Client: This site sets an awkward chemical problem: greasy side chains lie exposed beside charges of both signs, close to a strand edge. A binder has to cover the grease without burying a charge unpaired. The target is a STAS/SEC14 domain-containing protein from Pontibacter, and I have a minibinder to start from.
Target sequence: MRTKTFEKVLDSEYVTIRHCPDERLLWNEWKGAIPSGKLRAAVRFASEYVAANNIELILADFSRMHAPSREDQVWIARTGARILQHSKLRKVANLTSSDIFGQIALETIYDIAAETPLPCEVRNFISEQSAAEWLYSKER
Starting binder sequence: MSEELSELSPEEKEELKEELVEAFVEEGEEETFPTDEEIEEFRESAVKQFEGFLNDPEKFEKLRRDAPWYPEAFERFEEKRRRRKRRRR

Folding the sequences together gives this model.
């Protein structure tokens, strides 16, 4: 696989967001136990960036992130879905850790987000290779 | 509806663990496209984590509260438990 060229568009202690314009791809890396205010601000930024820059593909890496609170999960789900429902987004691949509460949180977020028709398919992976293969496949 | 974890025998805790592992793995298969190796990693990790949860009441209560698949897994466990009690009579 050839190396993709990424530009950092957000880089903090808790989240690094990289954009590959050639692939219309966003690579979001989330780390640690993120305080609620910083988490919500970063999620809003990422969602708005997707909409403003015609992002079609997201690789969201949650493998090093602690599960957010239930209140934050609800907020993320509803705010993200509201912003993304009219975007160009086609596929979201989430990298999860083996941490069960992290996987439960992700499942909950997308169950709530599904209350809003989204233009994309969402799938979860434990391997970056499997996620990349799916993101670039012709299949859903 | 839930029963105190401390009231379960070691055998009952093992059965509950097995049901929770299977529910978690089933959910993972439906929500991801794991390879056979990834499925095994899910299972191995789940076994270790659920063992820990059964020995940590605070985390177990969080699991019971938060996992969407917990009610069905627990019902399967309770059904098997009720069958055993009926046979003893």
């Amino acid at each position: 696989m050839r190396t993709k060229t990424f530009e950092k568009v957000l880089d903090s202690e808790y989240v690094t967001i990289r954009h590959c314009p050639d692939e219309r791809l966003l690579w979001n890396e989330w780390k640690g136990a993120i305080p609620s205010g910083k988490l919500r601000a970063a999620v809003r930024f990422a969602s708005e960036y997707v909409a403003a820059n015609n992002i079609e593909l997201i690789l969201a890496d949650f493998s090093r992130m602690h599960a957010p609170s239930r209140e934050d999960q609800v907020w993320i789900a509803r705010t993200g879905a509201r912003i993304l429902q009219h975007s160009k987004l086609r596929k979201v691949a989430n990298l999860t850790s083996s941490d069960i509460f992290g996987q439960i949180a992700l499942e909950t977020i997308y169950d709530i987000a599904a209350e809003t028709p989204l233009p994309c398919e969402v799938r979860n992976f434990i391997s970056e290779q499997s996620a990349a293969e799916w993101l670039y496949s012709k299949e859903r | 509806m839930s029963e105190e974890l401390s009231e379960l025998s070691p055998e009952e805790k093992e059965e509950l663990k097995e049901e929770l592992v299977e529910a978690f793995v089933e959910e993972g298969e439906e929500e991801t496209f794991p390879t056979d190796e990834e499925i095994e990693e899910f299972r191995e990790s789940a076994v270790k984590q659920f063992e820990g949860f059964l020995n940590d009441p605070e985390k177990f209560e969080k699991l019971r509260r938060d996992a969407p698949w917990y009610p069905e897994a627990f019902e399967r466990f309770e059904e098997k438990r009720r069958r055993r009690k009926r046979r003893r009579r």

Consultant: Keep one caution in mind: the structures and the effects on binding are all computed, and nothing here has been measured. In the starting model, the binder's F24, Q49, F50 and F53 cover the target's I100, with F53 also reaching target F101. K62 and L63 lie on F101 too, and A67 sits against target I104. Binder loop residues E31 to F33 run along the target's R123 and N124, while E38 and F42 meet target I126. This design is the first baseline.

Client: Position 46 is in the binder's helix 3, at the edge of the contact with target I100. How does A46P look for binding?

Consultant: Poor; binding is predicted to deteriorate sharply. A46 only grazes I100, so little direct contact was at stake. With P46 the model no longer settles on a trustworthy pose, so there are no new contacts to read. Proline fits badly inside a helix, which may be the trouble. The baseline stays.

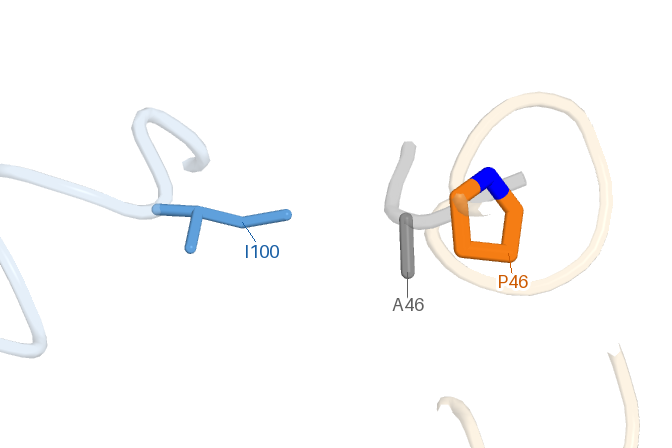
A46P beside the target's I100, with the old side chain in gray, the new one in orange and the target residue in blue. Only one of the repeated predictions is pictured each time, with dashes for its possible hydrogen bonds; some don't hold up in repeat predictions, and the text doesn't count them.

Client: Now the loop after helix 2. Is E31P expected to increase the affinity of the binder for the target?

Consultant: No; a large decrease is expected. In the baseline, E31 pairs backbone to backbone with the target's N124. P31 leaves no reliable pose, so that pairing can't be counted on. Proline's rigid ring restricts the backbone, which probably suits this stretch poorly. E31 is kept.

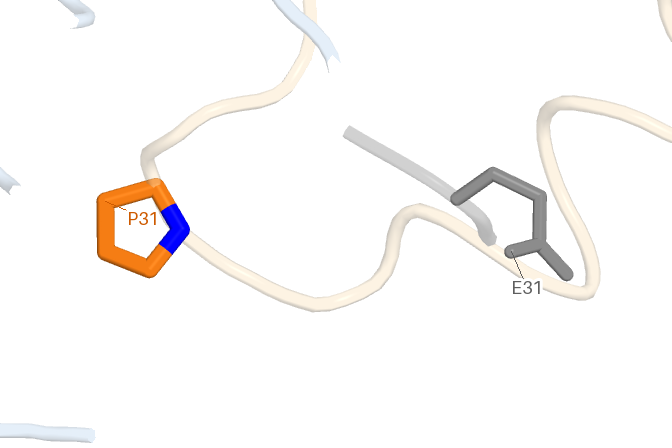
E31P in the binder's loop, with no target residue close enough to be drawn.

Client: Does Q49Y, in helix 3, make the binder–target association less stable?

Consultant: Yes, much less stable, by prediction. Q49's side chain hydrogen-bonds to the backbone of target S98 and I100, and it also rests against D99 and I100. With Y49 the modelled complex loses its definition. Tyrosine is bulkier and lacks glutamine's amide, so it may be unable to stand in for those bonds. Q49 remains in the baseline.

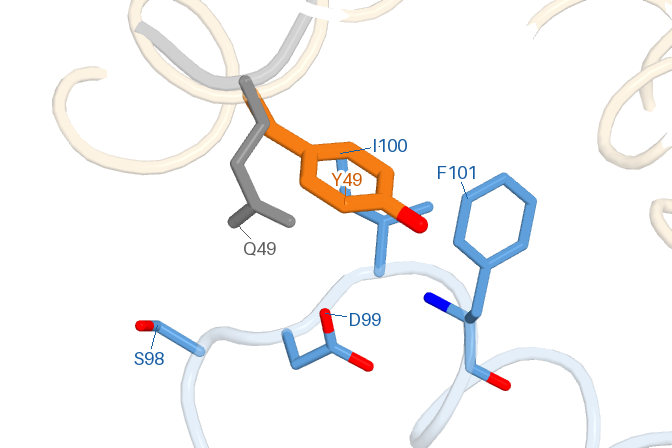
Q49Y near the target's S98, D99, I100 and F101.

Client: A67 sits in a loop against target I104. Is it true that A67I would leave binding to the target unaffected?

Consultant: No, binding would drop steeply, according to the prediction. A67 makes a small greasy contact with I104, and one might expect isoleucine to extend it. Instead, no dependable pose emerges. The larger side chain may not fit, though the contacts can't confirm that. A67 stays.

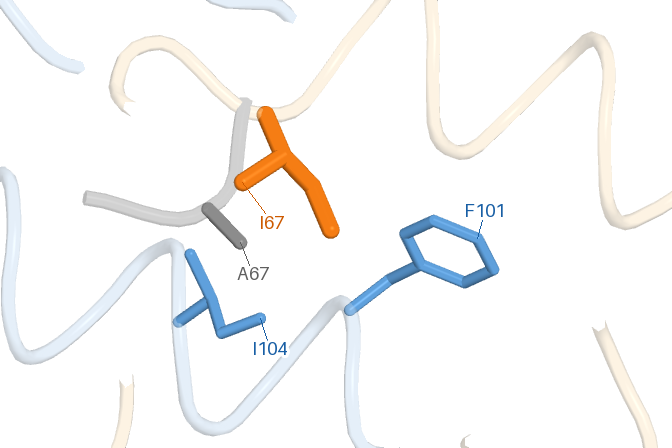
A67I beside the target's F101 and I104.

Client: Back to helix 2, where G28 has no steady contact with the target. How does G28R look for binding?

Consultant: Promising: binding is predicted to improve by a large margin. R28 forms a salt bridge with the target's E107 and a hydrogen bond to target Q103. Opposite charges attract, which likely explains much of the gain. Nearby, F33 moves its packing from target R123 to I126, P34 reaches S130, and E31 gives up its backbone bond with N124. G28R is carried forward, so the baseline now has R28.

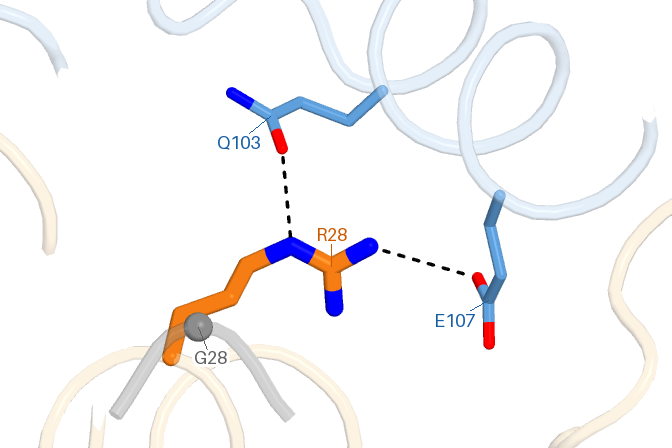
G28R facing the target's Q103 and E107.

Client: On that new baseline, is F42L in helix 3 expected to increase the affinity of the binder for the target?

Consultant: No; a decrease is expected, though not among the steepest. F42 packs against target S98, Q103 and I126, whereas L42 has only light contact with Q103 and I126. S45 also loses its hydrogen bond to S98. Leucine is smaller and not aromatic, so it probably covers less of this surface. F42 is retained.

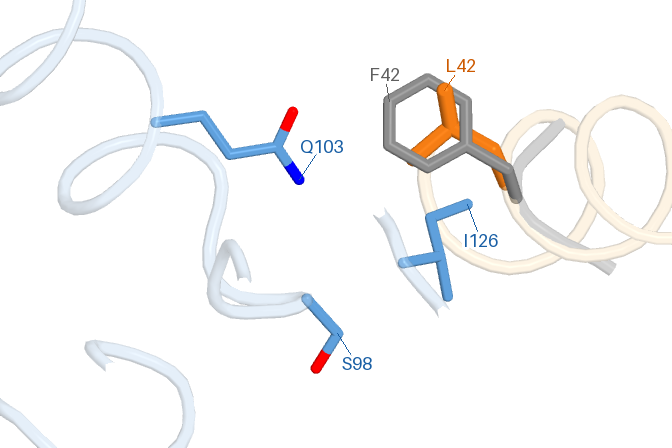
F42L near the target's S98, Q103 and I126.

Client: Here are four replacements at once, in the loop and in helices 3 and 4. Does E31P + T32F + Q49R + K62Y make the binder–target association less stable?

Consultant: Yes, the predicted association becomes far less stable. In the baseline, E31 and T32 touch the target's N124 only lightly, Q49 holds the backbone of S98 and I100, and K62 lies on F101. The combination gives no pose firm enough to show what replaces these. E31P fared badly alone on the earlier baseline, but this trial can't divide the blame. None of the four is kept.

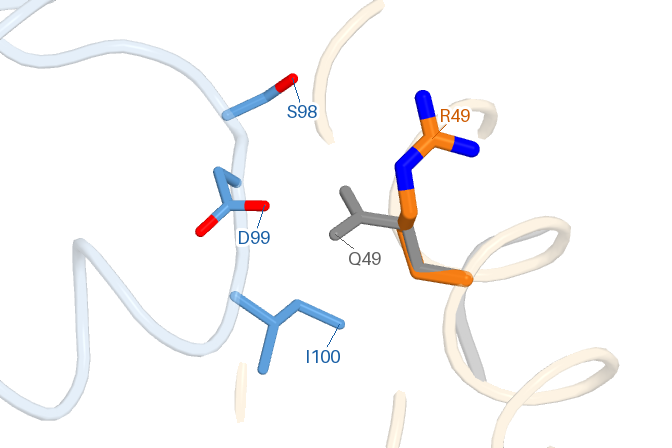
Q49R near the target's S98, D99 and I100.

Client: Is it true that E27M + F50W + F53Y would leave binding to the target unaffected?

Consultant: No, binding would drop heavily, the prediction says. E27 lies near target E107, a like charge, so removing its charge might seem helpful. F50 covers I100, and F53 covers I100 and F101. With all three changed, the pose is no longer credible. The aromatic replacements may disturb a close fit, but nothing separates their effects from that of E27M. The baseline is unchanged.

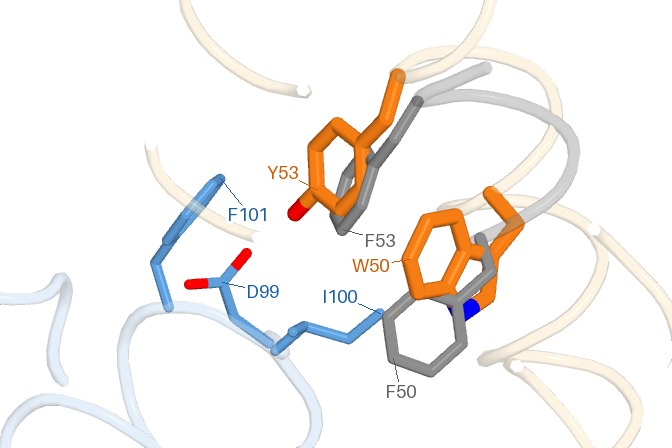
F50W and F53Y near the target's D99, I100 and F101.

Client: How does R28S + F50I + F53T look for binding?

Consultant: Poor; binding is predicted to deteriorate, by a moderate amount. S28 gives up both the salt bridge with target E107 and the bond to Q103, leaving a faint touch on E107. I50 still packs on I100, but T53 drops I100 and merely grazes F101. Losing a charge pair and greasy cover together probably hurts, though the shares can't be assigned. R28, F50 and F53 all stay.

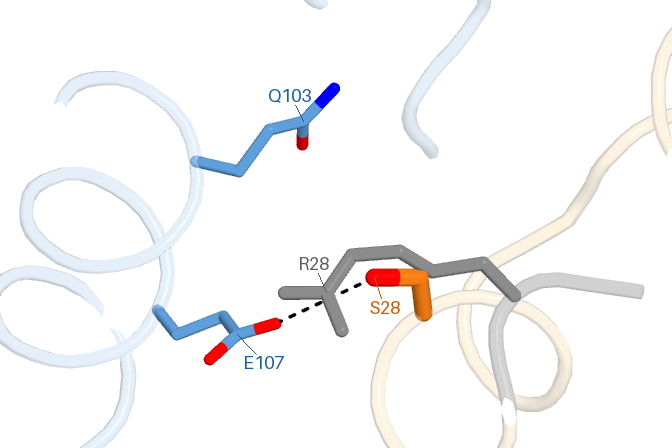
R28S near the target's Q103 and E107.

Client: Is F24R, in helix 2, expected to increase the affinity of the binder for the target?

Consultant: No; a large decrease is expected. F24 packs against the target's I100 and Q103, and with R24 the model finds no convincing arrangement. A charged side chain is a poor match for greasy I100, which is a likely reason. So arginine's success at 28 doesn't carry over to 24, and F24 stays.

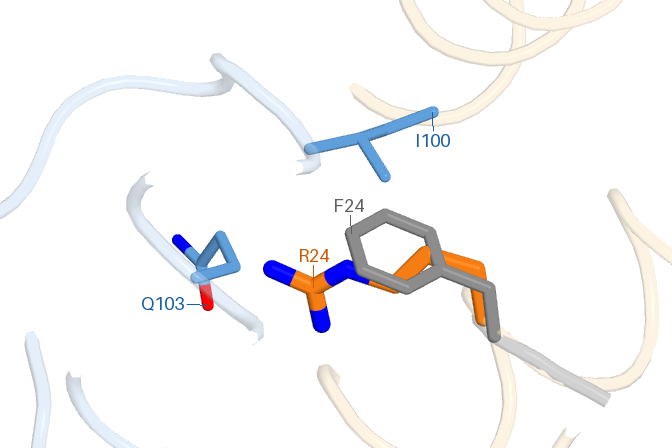
F24R near the target's I100 and Q103.

Client: Next, two loop positions and one in helix 5, which is away from the target. Does T32G + P34G + A73F make the binder–target association less stable?

Consultant: No, the association is predicted to become more stable, a clear gain. The replaced residues don't explain it directly: G32 touches target N124 and F125 as lightly as T32 did, G34 has less contact with S130 than P34, and F73 reaches nothing steadily. The gains are next door, where F33 now packs on N124 and F125, and F24 adds I104. Glycine's flexibility may let the loop settle better, but the three can't be told apart. All three join R28 in the baseline.

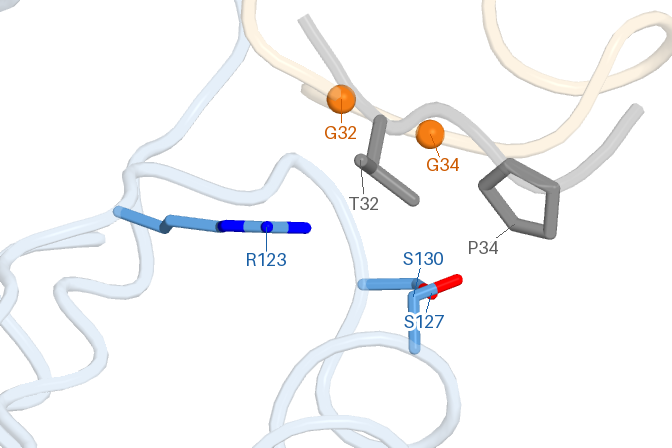
T32G and P34G near the target's R123, S127 and S130.

Client: Is it true that F24N + F42Y + K62V + L63E would leave binding to the target unaffected?

Consultant: No, binding would drop severely, as modelled. The whole pose shifts. N24 barely meets target I104, while V62 and E63 lose the packing that K62 and L63 had on F101. Y42 does hydrogen-bond to Q103 and packs on it and I100, but F33 loses its backbone bond with I126 and F53 leaves I100. Lost greasy cover is the likeliest cause, with no single replacement to blame. The baseline holds.

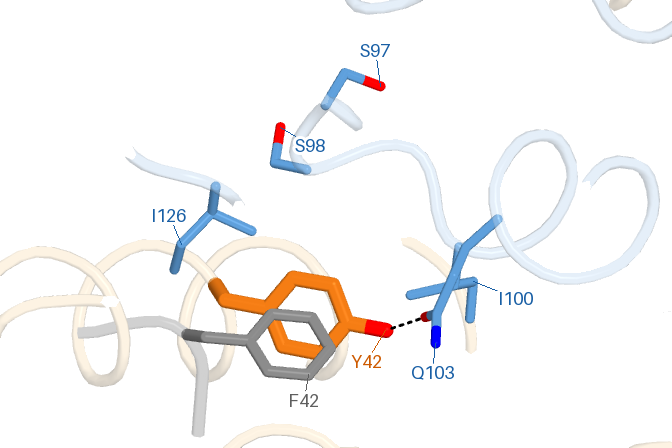
F42Y near the target's S97, S98, I100, Q103 and I126.

Client: E41 in helix 3 has no steady contact with the target. How does E41R look for binding?

Consultant: Unremarkable, with predicted binding about unchanged. R41 makes no steady contact either, which fits the flat result despite the reversed charge. The only shift is at E38, which trades packing on target I126 for S127. E41R isn't carried forward from this trial.

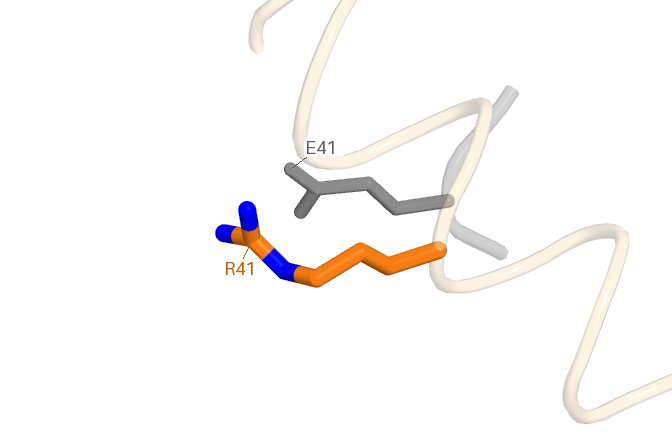
E41R in helix 3, with no target residue close enough to be drawn.

Client: Is F24Y + G34H + A46Y + K59D expected to increase the affinity of the binder for the target?

Consultant: No; a marked decrease is expected. F24 packs on target I100, Q103 and I104, while G34, A46 and K59 make only slight contact with S130, I100 and F101. No trustworthy pose survives the four changes. Tyrosine adds a polar group at 24 and bulk at 46, and either could be unwelcome, but the trial isolates neither. The baseline is kept.

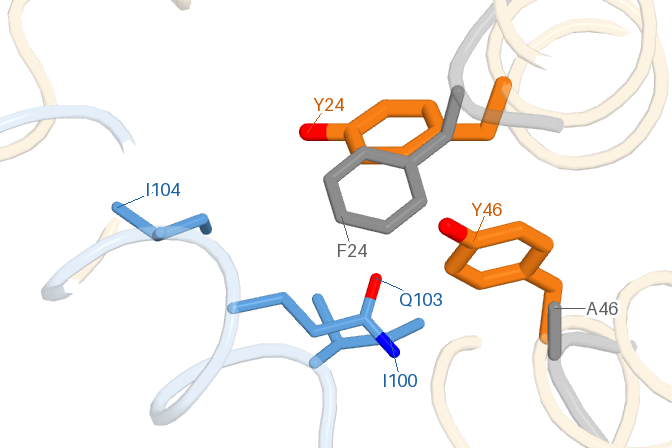
F24Y and A46Y near the target's I100, Q103 and I104.

Client: Does E41R + S45D + A46I + W69E make the binder–target association less stable?

Consultant: No, it is predicted to become more stable, by a clear margin. I46 now packs on target I100, and D45 keeps the hydrogen bond to S98 while adding packing there. W69 had a hydrogen bond to E107; E69 instead forms a salt bridge with target R70 and packs on T108. R41 still touches nothing steadily. Better greasy cover and a new charge pair plausibly help, but the credit is shared. R28 loses its bond to Q103, yet the balance is favorable. All four enter the baseline.

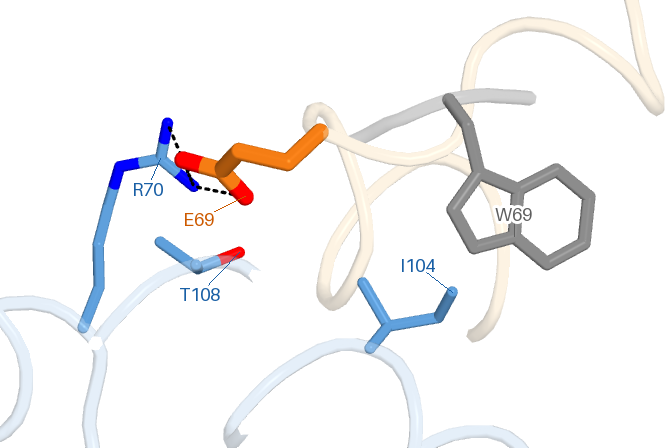
W69E near the target's R70, I104 and T108.

Client: Is it true that K62Q + L63F + D66S + P68N would leave binding to the target unaffected?

Consultant: No, binding would drop substantially, by prediction. Yet Q62 still packs on target F101, F63 covers I100, F101 and I104, and S66 touches F101 and I104. On the debit side, N68 loses P68's packing on R70, and A67 leaves F101. Those losses look too small to account for the result, so the contacts leave it largely unexplained. None of the four is adopted.

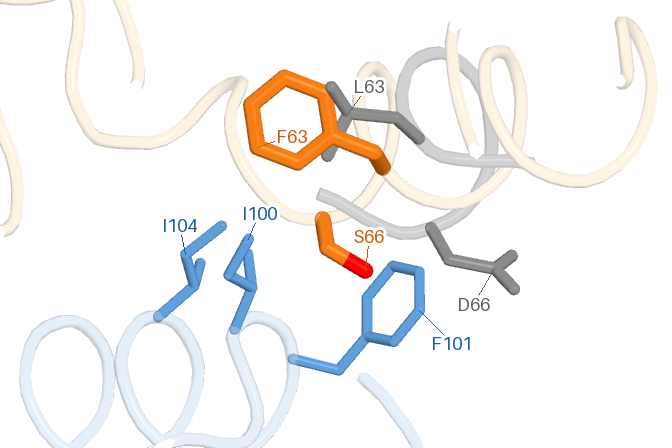
L63F and D66S near the target's I100, F101 and I104.

Client: Where does that leave the design?

Consultant: The best overall is the baseline from the E41R + S45D + A46I + W69E trial, which also carries G28R and T32G + P34G + A73F. It is predicted to bind far better than the start.
Final binder sequence: MSEELSELSPEEKEELKEELVEAFVEEREEEGFGTDEEIERFREDIVKQFEGFLNDPEKFEKLRRDAPEYPEFFERFEEKRRRRKRRRR

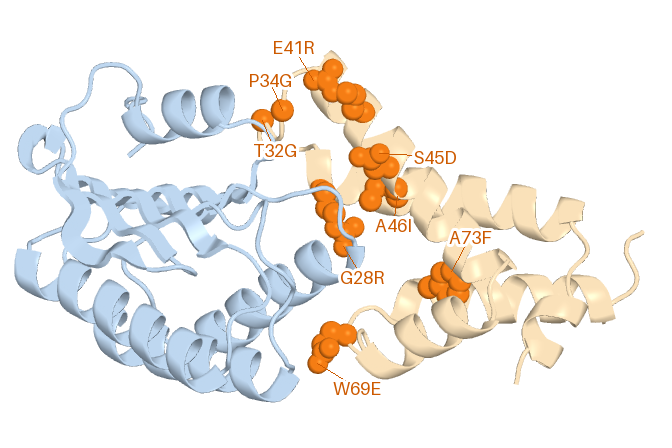
The whole final complex, with the target in pale blue, the binder in pale orange and the side chains that differ from the start as orange spheres.

Client: So what does this target want from a binder?

Consultant: The predictions favor aromatic cover over the target's I100, F101 and I126. Phenylalanine at 24 and 42 is best supported, since F24R and F42L each fail alone; F50 and F53 look worth keeping, though they were only changed in groups. Position 28 wants a positive charge to meet target E107, the clearest single gain. Position 49 wants glutamine, whose side chain holds the backbone of S98 and I100.

At 46, a greasy isoleucine belongs to a favorable set, while proline is to be avoided. D45 and E69 come from that same set, so their separate worth is open, although E69's pairing with target R70 makes chemical sense. Glycines at 32 and 34 also have only shared support. Keep proline out of 31 and isoleucine out of 67, and leave K62, L63, D66 and P68 together, since changing them as a group is costly for reasons the contacts don't show. Position 41 seems free to vary. Above all, avoid putting a charge where the grease needs covering, and place charges where the target offers an opposite one.